# A nanobody against a response regulator receiver domain

The starting design was a nanobody (VHH) set against the helices, strands and loops of a response regulator receiver domain-containing protein from Paraburkholderia.

Target: MAFVLLVDDQPELLEAWSLILTAEGYAVCCARNGAEALEHALRRPPDLIITDWMMPLMGGSELCRHIRARPTLAHLPILVVTATLPSSPGPADWDDCLIKPVPTDLLLDTVKRLCPP

Starting design: EVQLVESGGGLVQPGGSLRLSCAASGFQFFASRMSWVRQAPGKGLEWVATINFDGSYTDYVDSVKGRFTISRDNAKKSLYLQMNSLRAEDTAVYYCAKALLRNRPDYFAYRGQGTLVTVSS

Predicted structure:
């Protein structure tokens, strides 16, 4: 069972997307910011990280840097989901990006591609 | 449904030029990092070039630096590869690709059917 770490500061999105992903057979753990997400990932490494970009305490950019810096996590697929395209002056630390609002079919197709069985 | 369709390949002499195109549909192309990859006869897939979503960052495998240029047109949902000073070792099927998985470096989430480039006399 593939394990998804879902990171967003909006509780309504976490609830809705957890239900959608769980219905598709994914195990889901939620985090409200990058610091909480990093703690969860270190305790139980996920198969995919889905993260917002702008979050309090630790945003998506800093979360990605921490993930890439740790050998046990450095190769994990990271999907950024955000309202505004992130700046990327160099190579991106994430693997794919979706711009909100994200239709459910696009979310599920993207997750399947990034987190193959 | 994600679709990527490559075109522009052909037979060319060493030192010649070709411009490859890739038409994209079914995803948010304007938000996607895109790559060209190639497969020479009897070889595995080789990453060639990558461009970020707004074109502000590009990177190339060393063997093509200074000869190949990746570009994109987000309004036309199109990706391009300008290939100059072609060499026999550039002979390959070229694929347009979306998303390279770090834990599976030979896996591309989406790629097209490819376009053949043959460099020979």
């Amino acid at each position: 069972m593939a394990f998804v770490l879902l990171v967003d500061d909006q509780p309504e999105l976490l609830e809705a997307w957890s239900l959608i992903l769980t219905a598709e057979g994914y195990a889901v753990c939620c985090a409200r910011n990058g610091a909480e997400a990093l703690e969860h990932a270190l305790r139980r490494p996920p198969d995919l990280i889905i993260t917002d970009w702008m979050m309090p305490l630790m945003g998506g950019s800093e979360l990605c840097r921490h993930i890439r810096a740790r050998p046990t996590l450095a190769h994990l697929p990271i999907l950024v989901v955000t309202a505004t395209l992130p700046s990327s002056p160099g190579p991106a630390d994430w693997d794919d990006c979706l711009i909100k609002p994200v239709p459910t079919d696009l979310l599920l197709d993207t997750v399947k591609r990034l987190c193959p069985p | 449904e994600v679709q990527l369709v490559e075109s522009g390949g052909g037979l060319v002499q060493p030192g010649g030029s070709l411009r490859l195109s890739c038409a994209a549909s079914g995803f948010q192309f304007f938000a996607s990092r895109m790559s060209w990859v190639r497969q020479a006869p009897g070889k595995g897939l080789e990453w060639v070039a990558t461009i970020n979503f707004d074109g502000s960052y590009t990177d190339y495998v060393d063997s093509v630096k200074g000869r190949f240029t990746i570009s994109r047109d987000n309004a036309k949902k199109s990706l391009y590869l300008q290939m100059n000073s072609l060499r026999a070792e550039d002979t390959a099927v070229y694929y347009c690709a979306k998303a390279l998985l770090r834990n599976r470096p030979d896996y591309f989430a989406y790629r097209g059917q490819g376009t053949l480039v043959t460099v020979s006399s």

All structures and binding outcomes here were computed predictions, not laboratory measurements. Numbering runs sequentially along each chain rather than by an antibody scheme.

All three binding loops touched the target. CDR1 gathered around target I99 and reached W94 and D95, while CDR2 lay along the target loop from L85 to P91. CDR3 stretched from target R68 to R113 and P116, with binder K98 forming a salt bridge to target D96.

## The loops across the target face

Trial 1 made Y57F+R104Y. Binder Y57 had rested on target G90 and P91, and binder R104 on target P116. The result was a predicted loss. The variant could not be placed reliably, leaving no contacts to explain why.

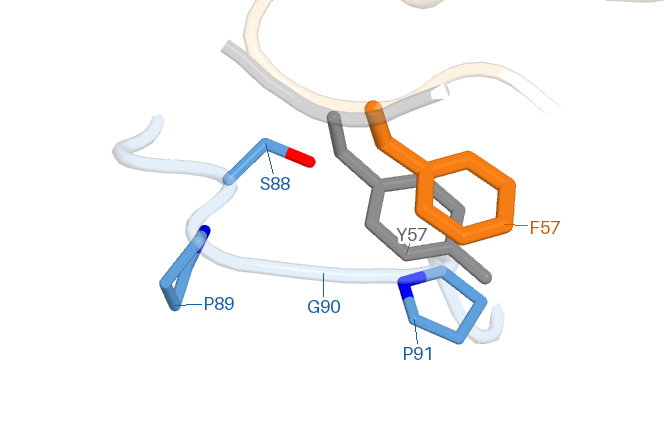
Y57F beside target S88 to P91, with the old side chain gray, the new one orange and the target residues blue. Here and below, any dashes link polar atoms that lie close in one sampled model; the text follows the consensus of the predictions, so the two can differ.

Trial 2, A31F+N103F, replaced residues touching target I99 and H75, respectively. It gave a predicted loss and an uncertain pose. Either phenylalanine may have been too bulky for its site.

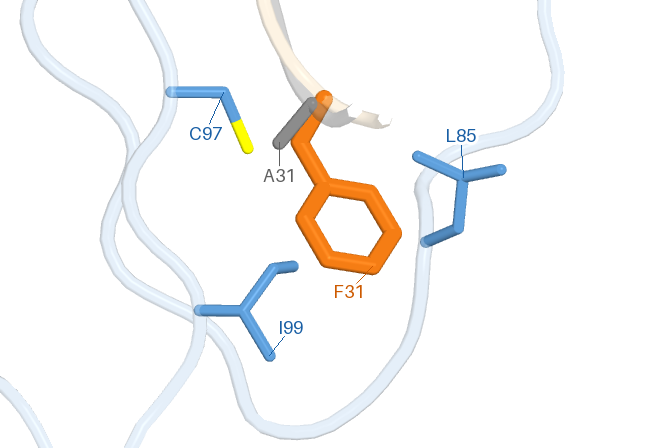
A31F with target L85, C97 and I99.

Trial 3 combined Q28V+R102V+Y107D. Binder Q28 had hydrogen-bonded to the backbone of target I99 and lain against I99 and L106. Binder R102 had formed a salt bridge with target D95, bonded to the A92 backbone, and touched H75 and the like-charged R68. Binder Y107 had met target P116. A large predicted loss followed, with no dependable pose. Valine side chains cannot hydrogen-bond, so lost polar contacts were one plausible cause.

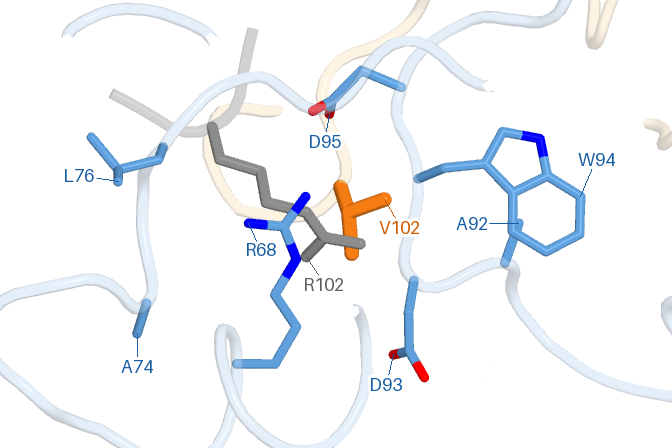
R102V laid onto the earlier pose, near target R68, A92 and D95.

Trial 4, Q28F+Y110H, changed the glutamine at target I99 and a tyrosine that had hydrogen-bonded to target D109 and leaned on R113. The predicted loss was large, and the placement unclear. Two separate anchors may have been disturbed at once.

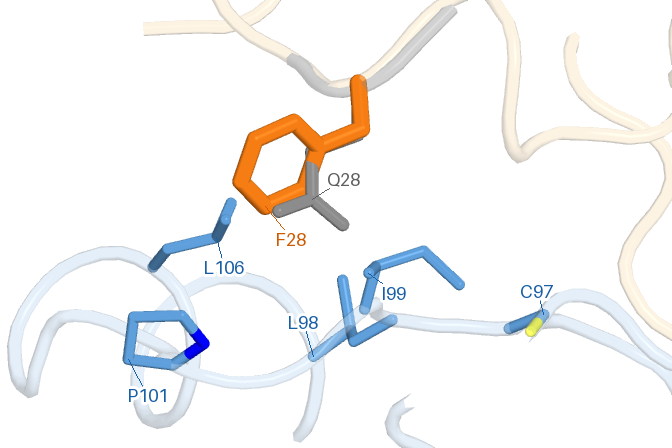
Q28F laid onto the earlier pose, near target L98, I99 and L106.

In trial 5, Y57S+L101S replaced the ring on target G90 and P91 and the leucine on target L114 and P116. This brought a predicted loss without a trustworthy pose. Small, polar serines probably covered less of the nonpolar surface.

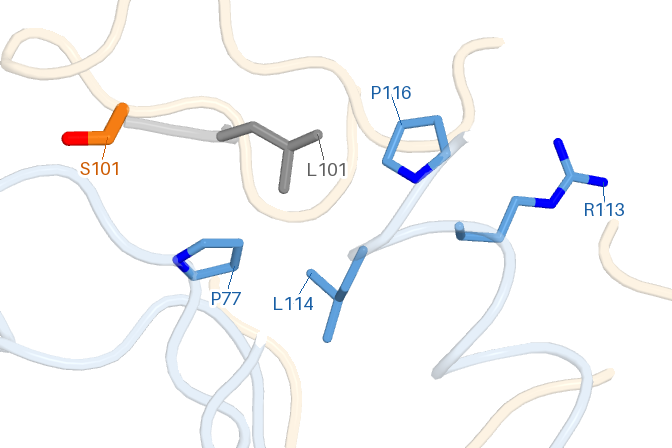
L101S laid onto the earlier pose, near target P77, L114 and P116.

Trial 6, L101I+R102E, altered the same leucine and the arginine between target R68 and D95. The outcome was a predicted loss, with the pose unresolved. Glutamate might complement target R68, but it might equally be repelled by target D93 and D95.

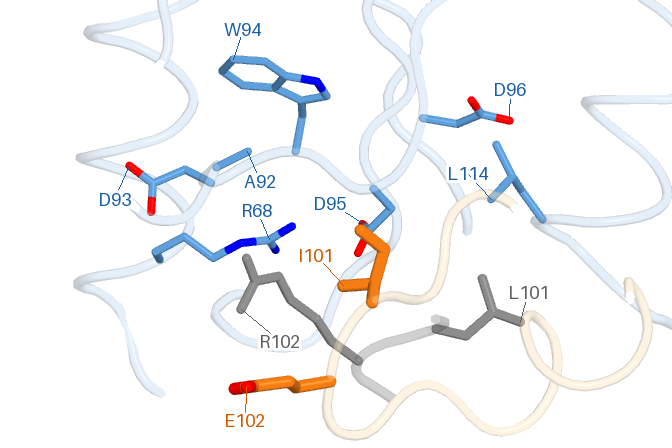
R102E and L101I laid onto the earlier pose, near target R68, D93, D95 and L114.

Trial 7 made F53M+L101D, at the contact with target L85 and the one with target L114 and P116. The prediction was essentially unchanged, and the starting design remained the best design so far. Binder M53 touched target L85 and W94, while binder D101 only grazed target D95. Binder L100 picked up target L114, perhaps compensating for the missing leucine. Binder R33 stopped packing against target D95, and binder R102 lost both its contact with target H75 and its close approach to the charge of R68.

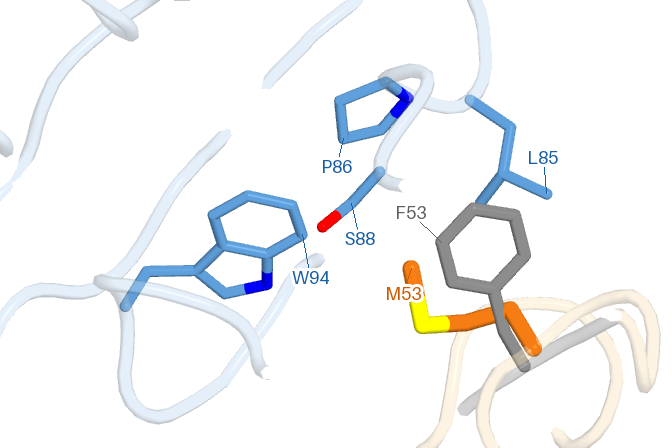
F53M with target L85, P86, S88 and W94.

## The target strand and the helix beside it

Trial 8 paired S32D+Y110S. Binder S32 had only brushed target D96, whereas binder Y110 had engaged target D109 and R113. There was a large predicted loss and no reliable placement. An aspartate beside target D96 could be repelled, and serine could hardly replace a ring against target R113.

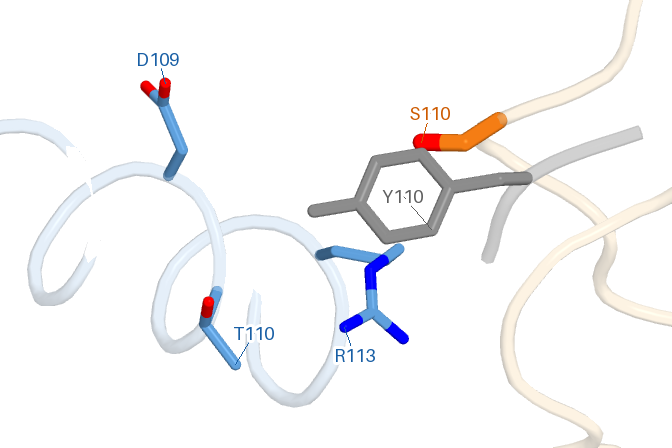
Y110S with target D109, T110 and R113.

Trial 9 made Q28L+R33M+Y57F. Binder Q28 had bonded to target I99, binder R33 had bonded to the target W94 backbone and touched D95, and binder Y57 had covered target G90 and P91. The variant suffered a large predicted loss, its pose uncertain. Neither leucine nor methionine could supply those side-chain hydrogen bonds, which may have mattered.

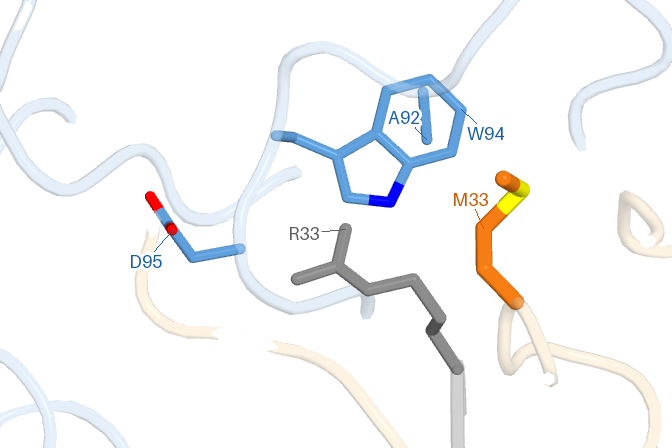
R33M with target A92, W94 and D95.

Trial 10, F30L+Y57I, exchanged the ring on target I99 and the ring on target G90 and P91 for branched side chains. A predicted loss resulted. Without a credible pose, the cause stayed open.

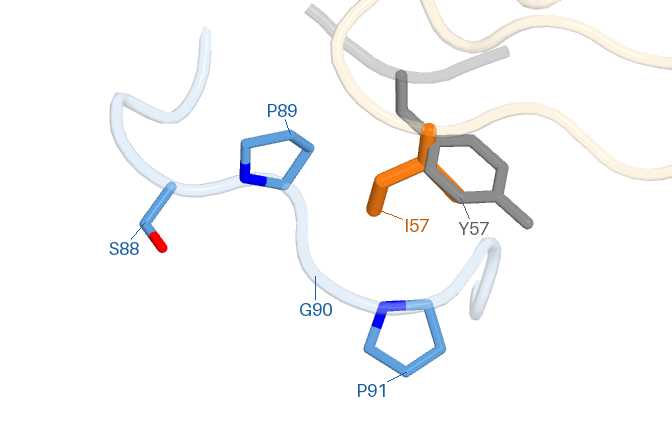
Y57I beside target S88 to P91.

Trial 11 introduced S32T+F53L+R102M, where the old residues had grazed target D96, touched target L85 and paired with target D95, respectively. It produced a large predicted loss and no settled pose. Methionine gave up the salt bridge, perhaps with little in return, though either other mutation could have been responsible.

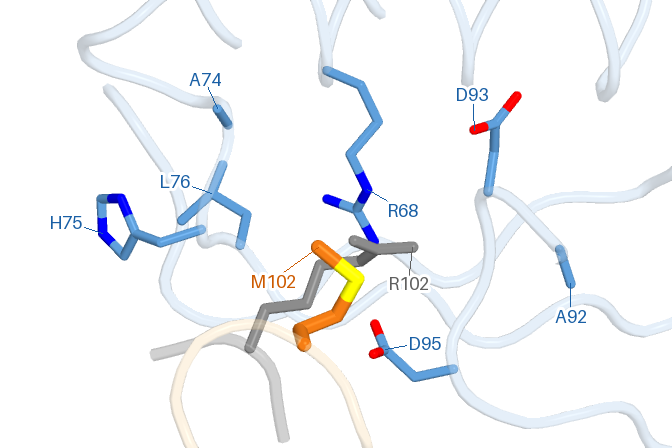
R102M with target R68, H75, A92 and D95.

Trial 12, N52S+Y110F, changed an asparagine bonded to the target S88 backbone and the tyrosine at target D109 and R113. The prediction held about level, and the mutations were not kept. Binder S52 made no lasting contact, binder R102 left target H75, and binder F110 lay against target D109 and R113 without the hydrogen bond. This suggested that the ring at position 110 mattered more than its hydroxyl.

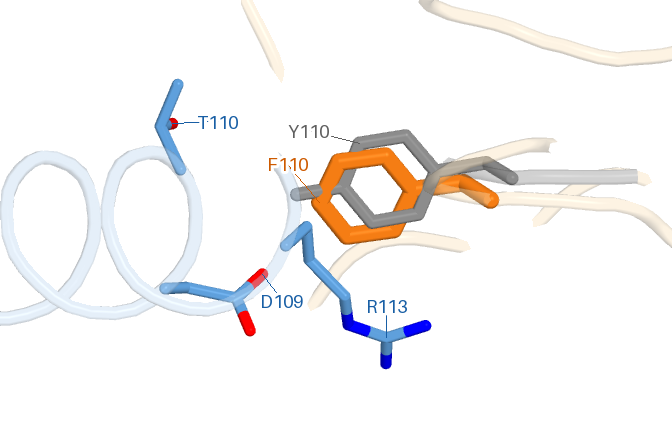
Y110F with target D109, T110 and R113.

In trial 13, S32H+N52L replaced the serine near target D96 and the asparagine bonded to target S88. The predicted loss was large, with no clear placement. Since the bond to target S88 had seemed dispensable in trial 12, crowding by histidine or a poor fit of leucine was the likelier cause.

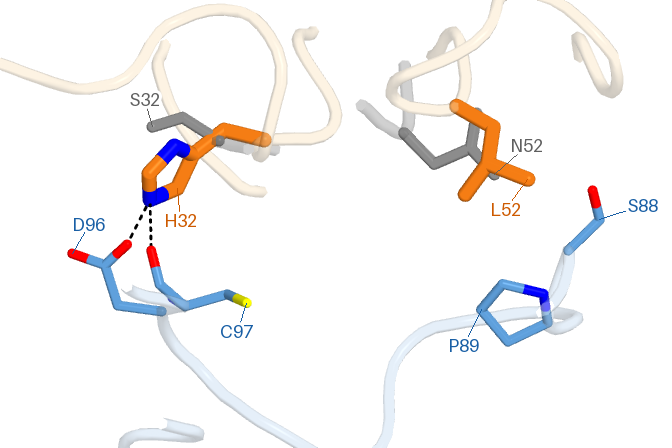
S32H and N52L with target S88, P89, D96 and C97.

Trial 14, Q28M+Y110K, changed the residues hydrogen-bonded to target I99 and D109. It ended in a large predicted loss and an unreliable pose. Methionine lacks glutamine's amide, and lysine would put a positive charge where a ring had met target R113. Either could have hurt.

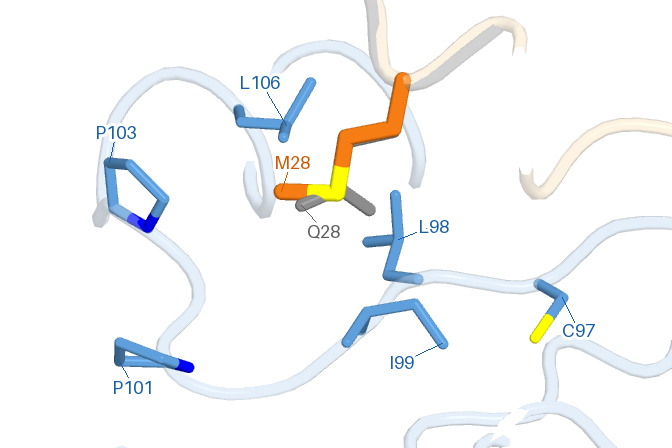
Q28M laid onto the earlier pose, near target L98, I99 and L106.

## CDR3 and the target loop around D95

Trial 15 made R102Q+R104W, replacing the arginine paired with target D95 and the one resting on target P116. A large predicted loss followed, with the pose in doubt. Removing positive charge may have weakened attraction to the acidic target loop without adding useful packing.

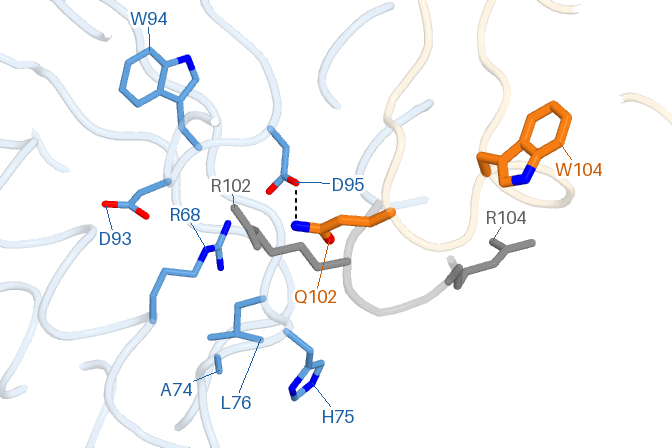
R102Q and R104W with target R68, H75, D93 and D95.

Trial 16 combined Y57S+L101Y+R102F. Binder Y57 had lain on target G90 and P91, binder L101 on target L114 and P116, and binder R102 among target R68, H75, A92 and D95. This was a predicted gain, and all three mutations were carried forward into the new best design so far.

Binder S57 had no stable partner. Binder Y101 packed against target A92, W94 and D95, and binder F102 against target R68, D93 and D95. Their backbones hydrogen-bonded to the backbones of target D95 and W94, respectively. Binder L100 gained target L114, while binder A31, R33 and A109 lost their respective packing against target I99, D95 and R113.

CDR3 appeared to have traded a salt bridge for aromatic packing and backbone pairing, while escaping repulsion from target R68. No single mutation could be credited. Y57S had also been part of a predicted loss, which showed how much the accompanying mutations mattered.

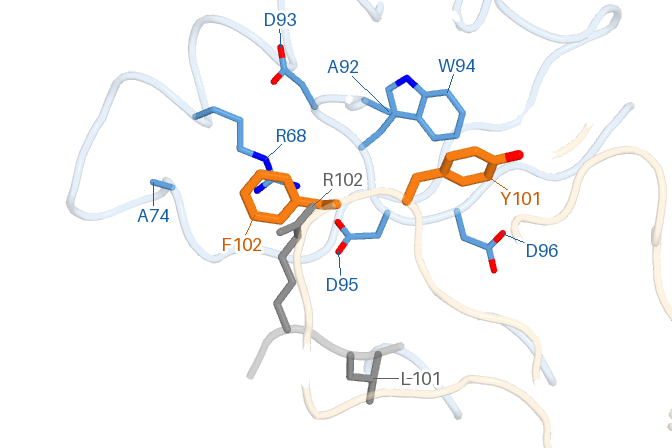
R102F and L101Y near target R68 and A92 to D96, with the old binder laid onto the new pose.

## CDR1 and the contacts around target R113

Trial 17 added A31P+Y107L. In the best design so far, binder A31 touched target L85, and binder Y107 lay against target R113 and bonded to its backbone. The result was a large predicted gain, and both mutations were kept.

Binder P31 sat against target C97 and I99, whereas binder L107 made no persistent contact. Binder R33 gained a hydrogen bond to the target A92 backbone, and binder F30 left target I99. Proline is compact and restricts the backbone, so it may have held CDR1 in a shape suited to the strand. Its effect was not separated from that of Y107L.

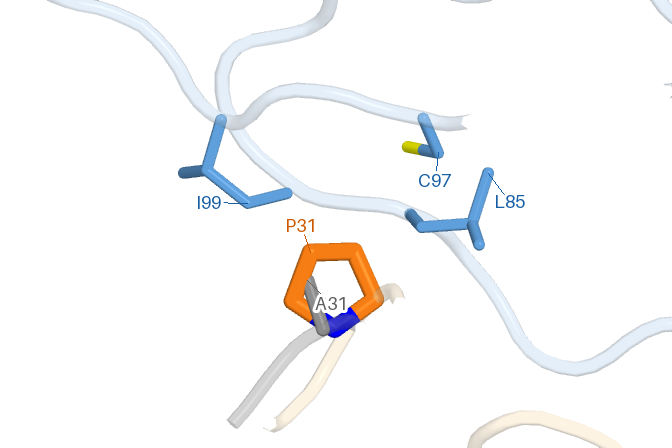
A31P with target L85, C97 and I99.

Trial 18 applied S57N+Y101F+A109V to that design. Binder S57 had lacked a steady contact, binder Y101 now touched target P77, D95 and L114 and bonded to the L114 backbone, and binder A109 had a backbone hydrogen bond with target R113. The mutations gave a predicted loss and were dropped.

Binder N57 reached target P91 and binder V109 packed against target R113. Binder F101 kept the ring contacts but lost the hydrogen bond, while binder L100 and Y110 lost their packing against target L114 and R113, respectively. The missing hydroxyl may have mattered, or valine may have displaced its neighbor.

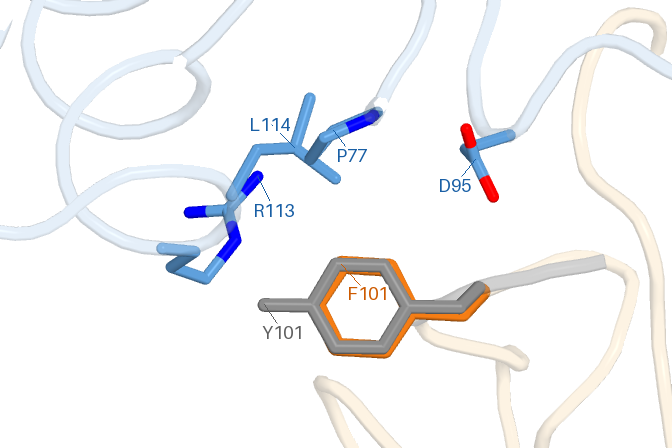
Y101F with target P77, D95, R113 and L114.

Trial 19 made P31L+R33L+L100V. Binder P31 had met target C97 and I99, binder R33 had bonded to the backbones of target A92, W94 and D95, and binder L100 had touched target R113 and L114. The predicted loss was large, and no convincing pose emerged. Lost rigidity, lost hydrogen bonds and a shorter reach were all possible causes.

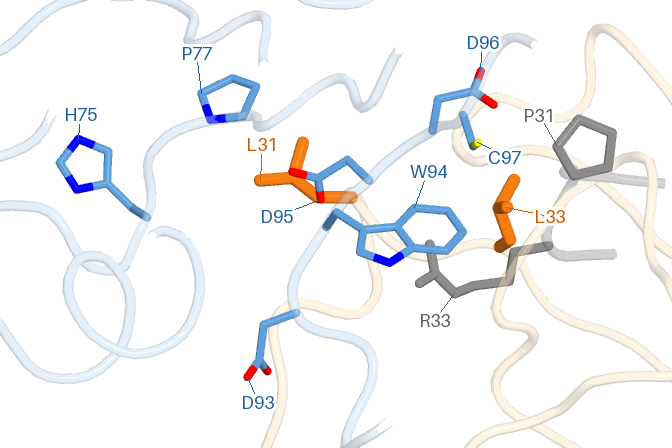
R33L and P31L with target P77 and D93 to C97.

## The interface as a whole

The best design overall came from trial 17. It carried A31P+Y57S+L101Y+R102F+Y107L and showed a large predicted gain over the start, with a confidently modelled interface.

Final design: EVQLVESGGGLVQPGGSLRLSCAASGFQFFPSRMSWVRQAPGKGLEWVATINFDGSSTDYVDSVKGRFTISRDNAKKSLYLQMNSLRAEDTAVYYCAKALYFNRPDLFAYRGQGTLVTVSS

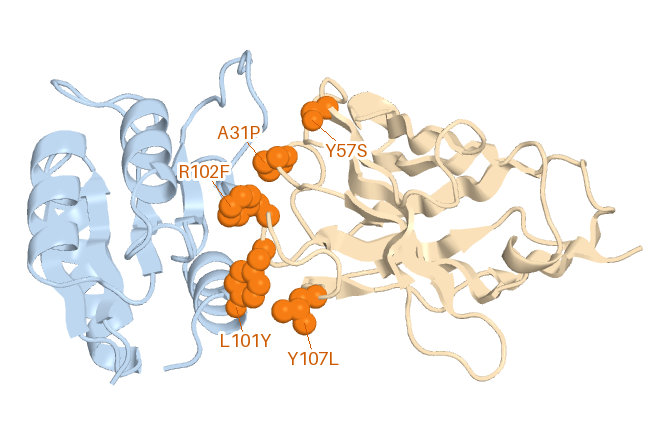
The final complex, with the target pale blue, the binder pale orange and side chains that differ from the start as orange spheres.

The predictions favored a binder that hydrogen-bonded to the target backbone between A92 and I99 and packed around it. In CDR1, that meant glutamine at 28 for target I99, proline at 31 against target C97 and I99, and arginine at 33 for the target loop. Binder K98 supplied a positive charge opposite target D96, and position 53 accepted phenylalanine or methionine against target L85 and W94.

In CDR3, they favored leucine at 100 against target R113 and L114, tyrosine at 101 reaching the target L114 backbone, and phenylalanine at 102 between target R68 and the nearby aspartates. Position 110 suited tyrosine or phenylalanine against target R113. Positions 57 and 107 needed no steady contact in the final design.

The predictions disfavored nonpolar replacements for binder Q28 or R33, larger residues at 32, histidine, serine or lysine at 110, and the nonaromatic replacements tried at 102. Each was tested alongside other mutations, so these were recurring patterns rather than isolated effects.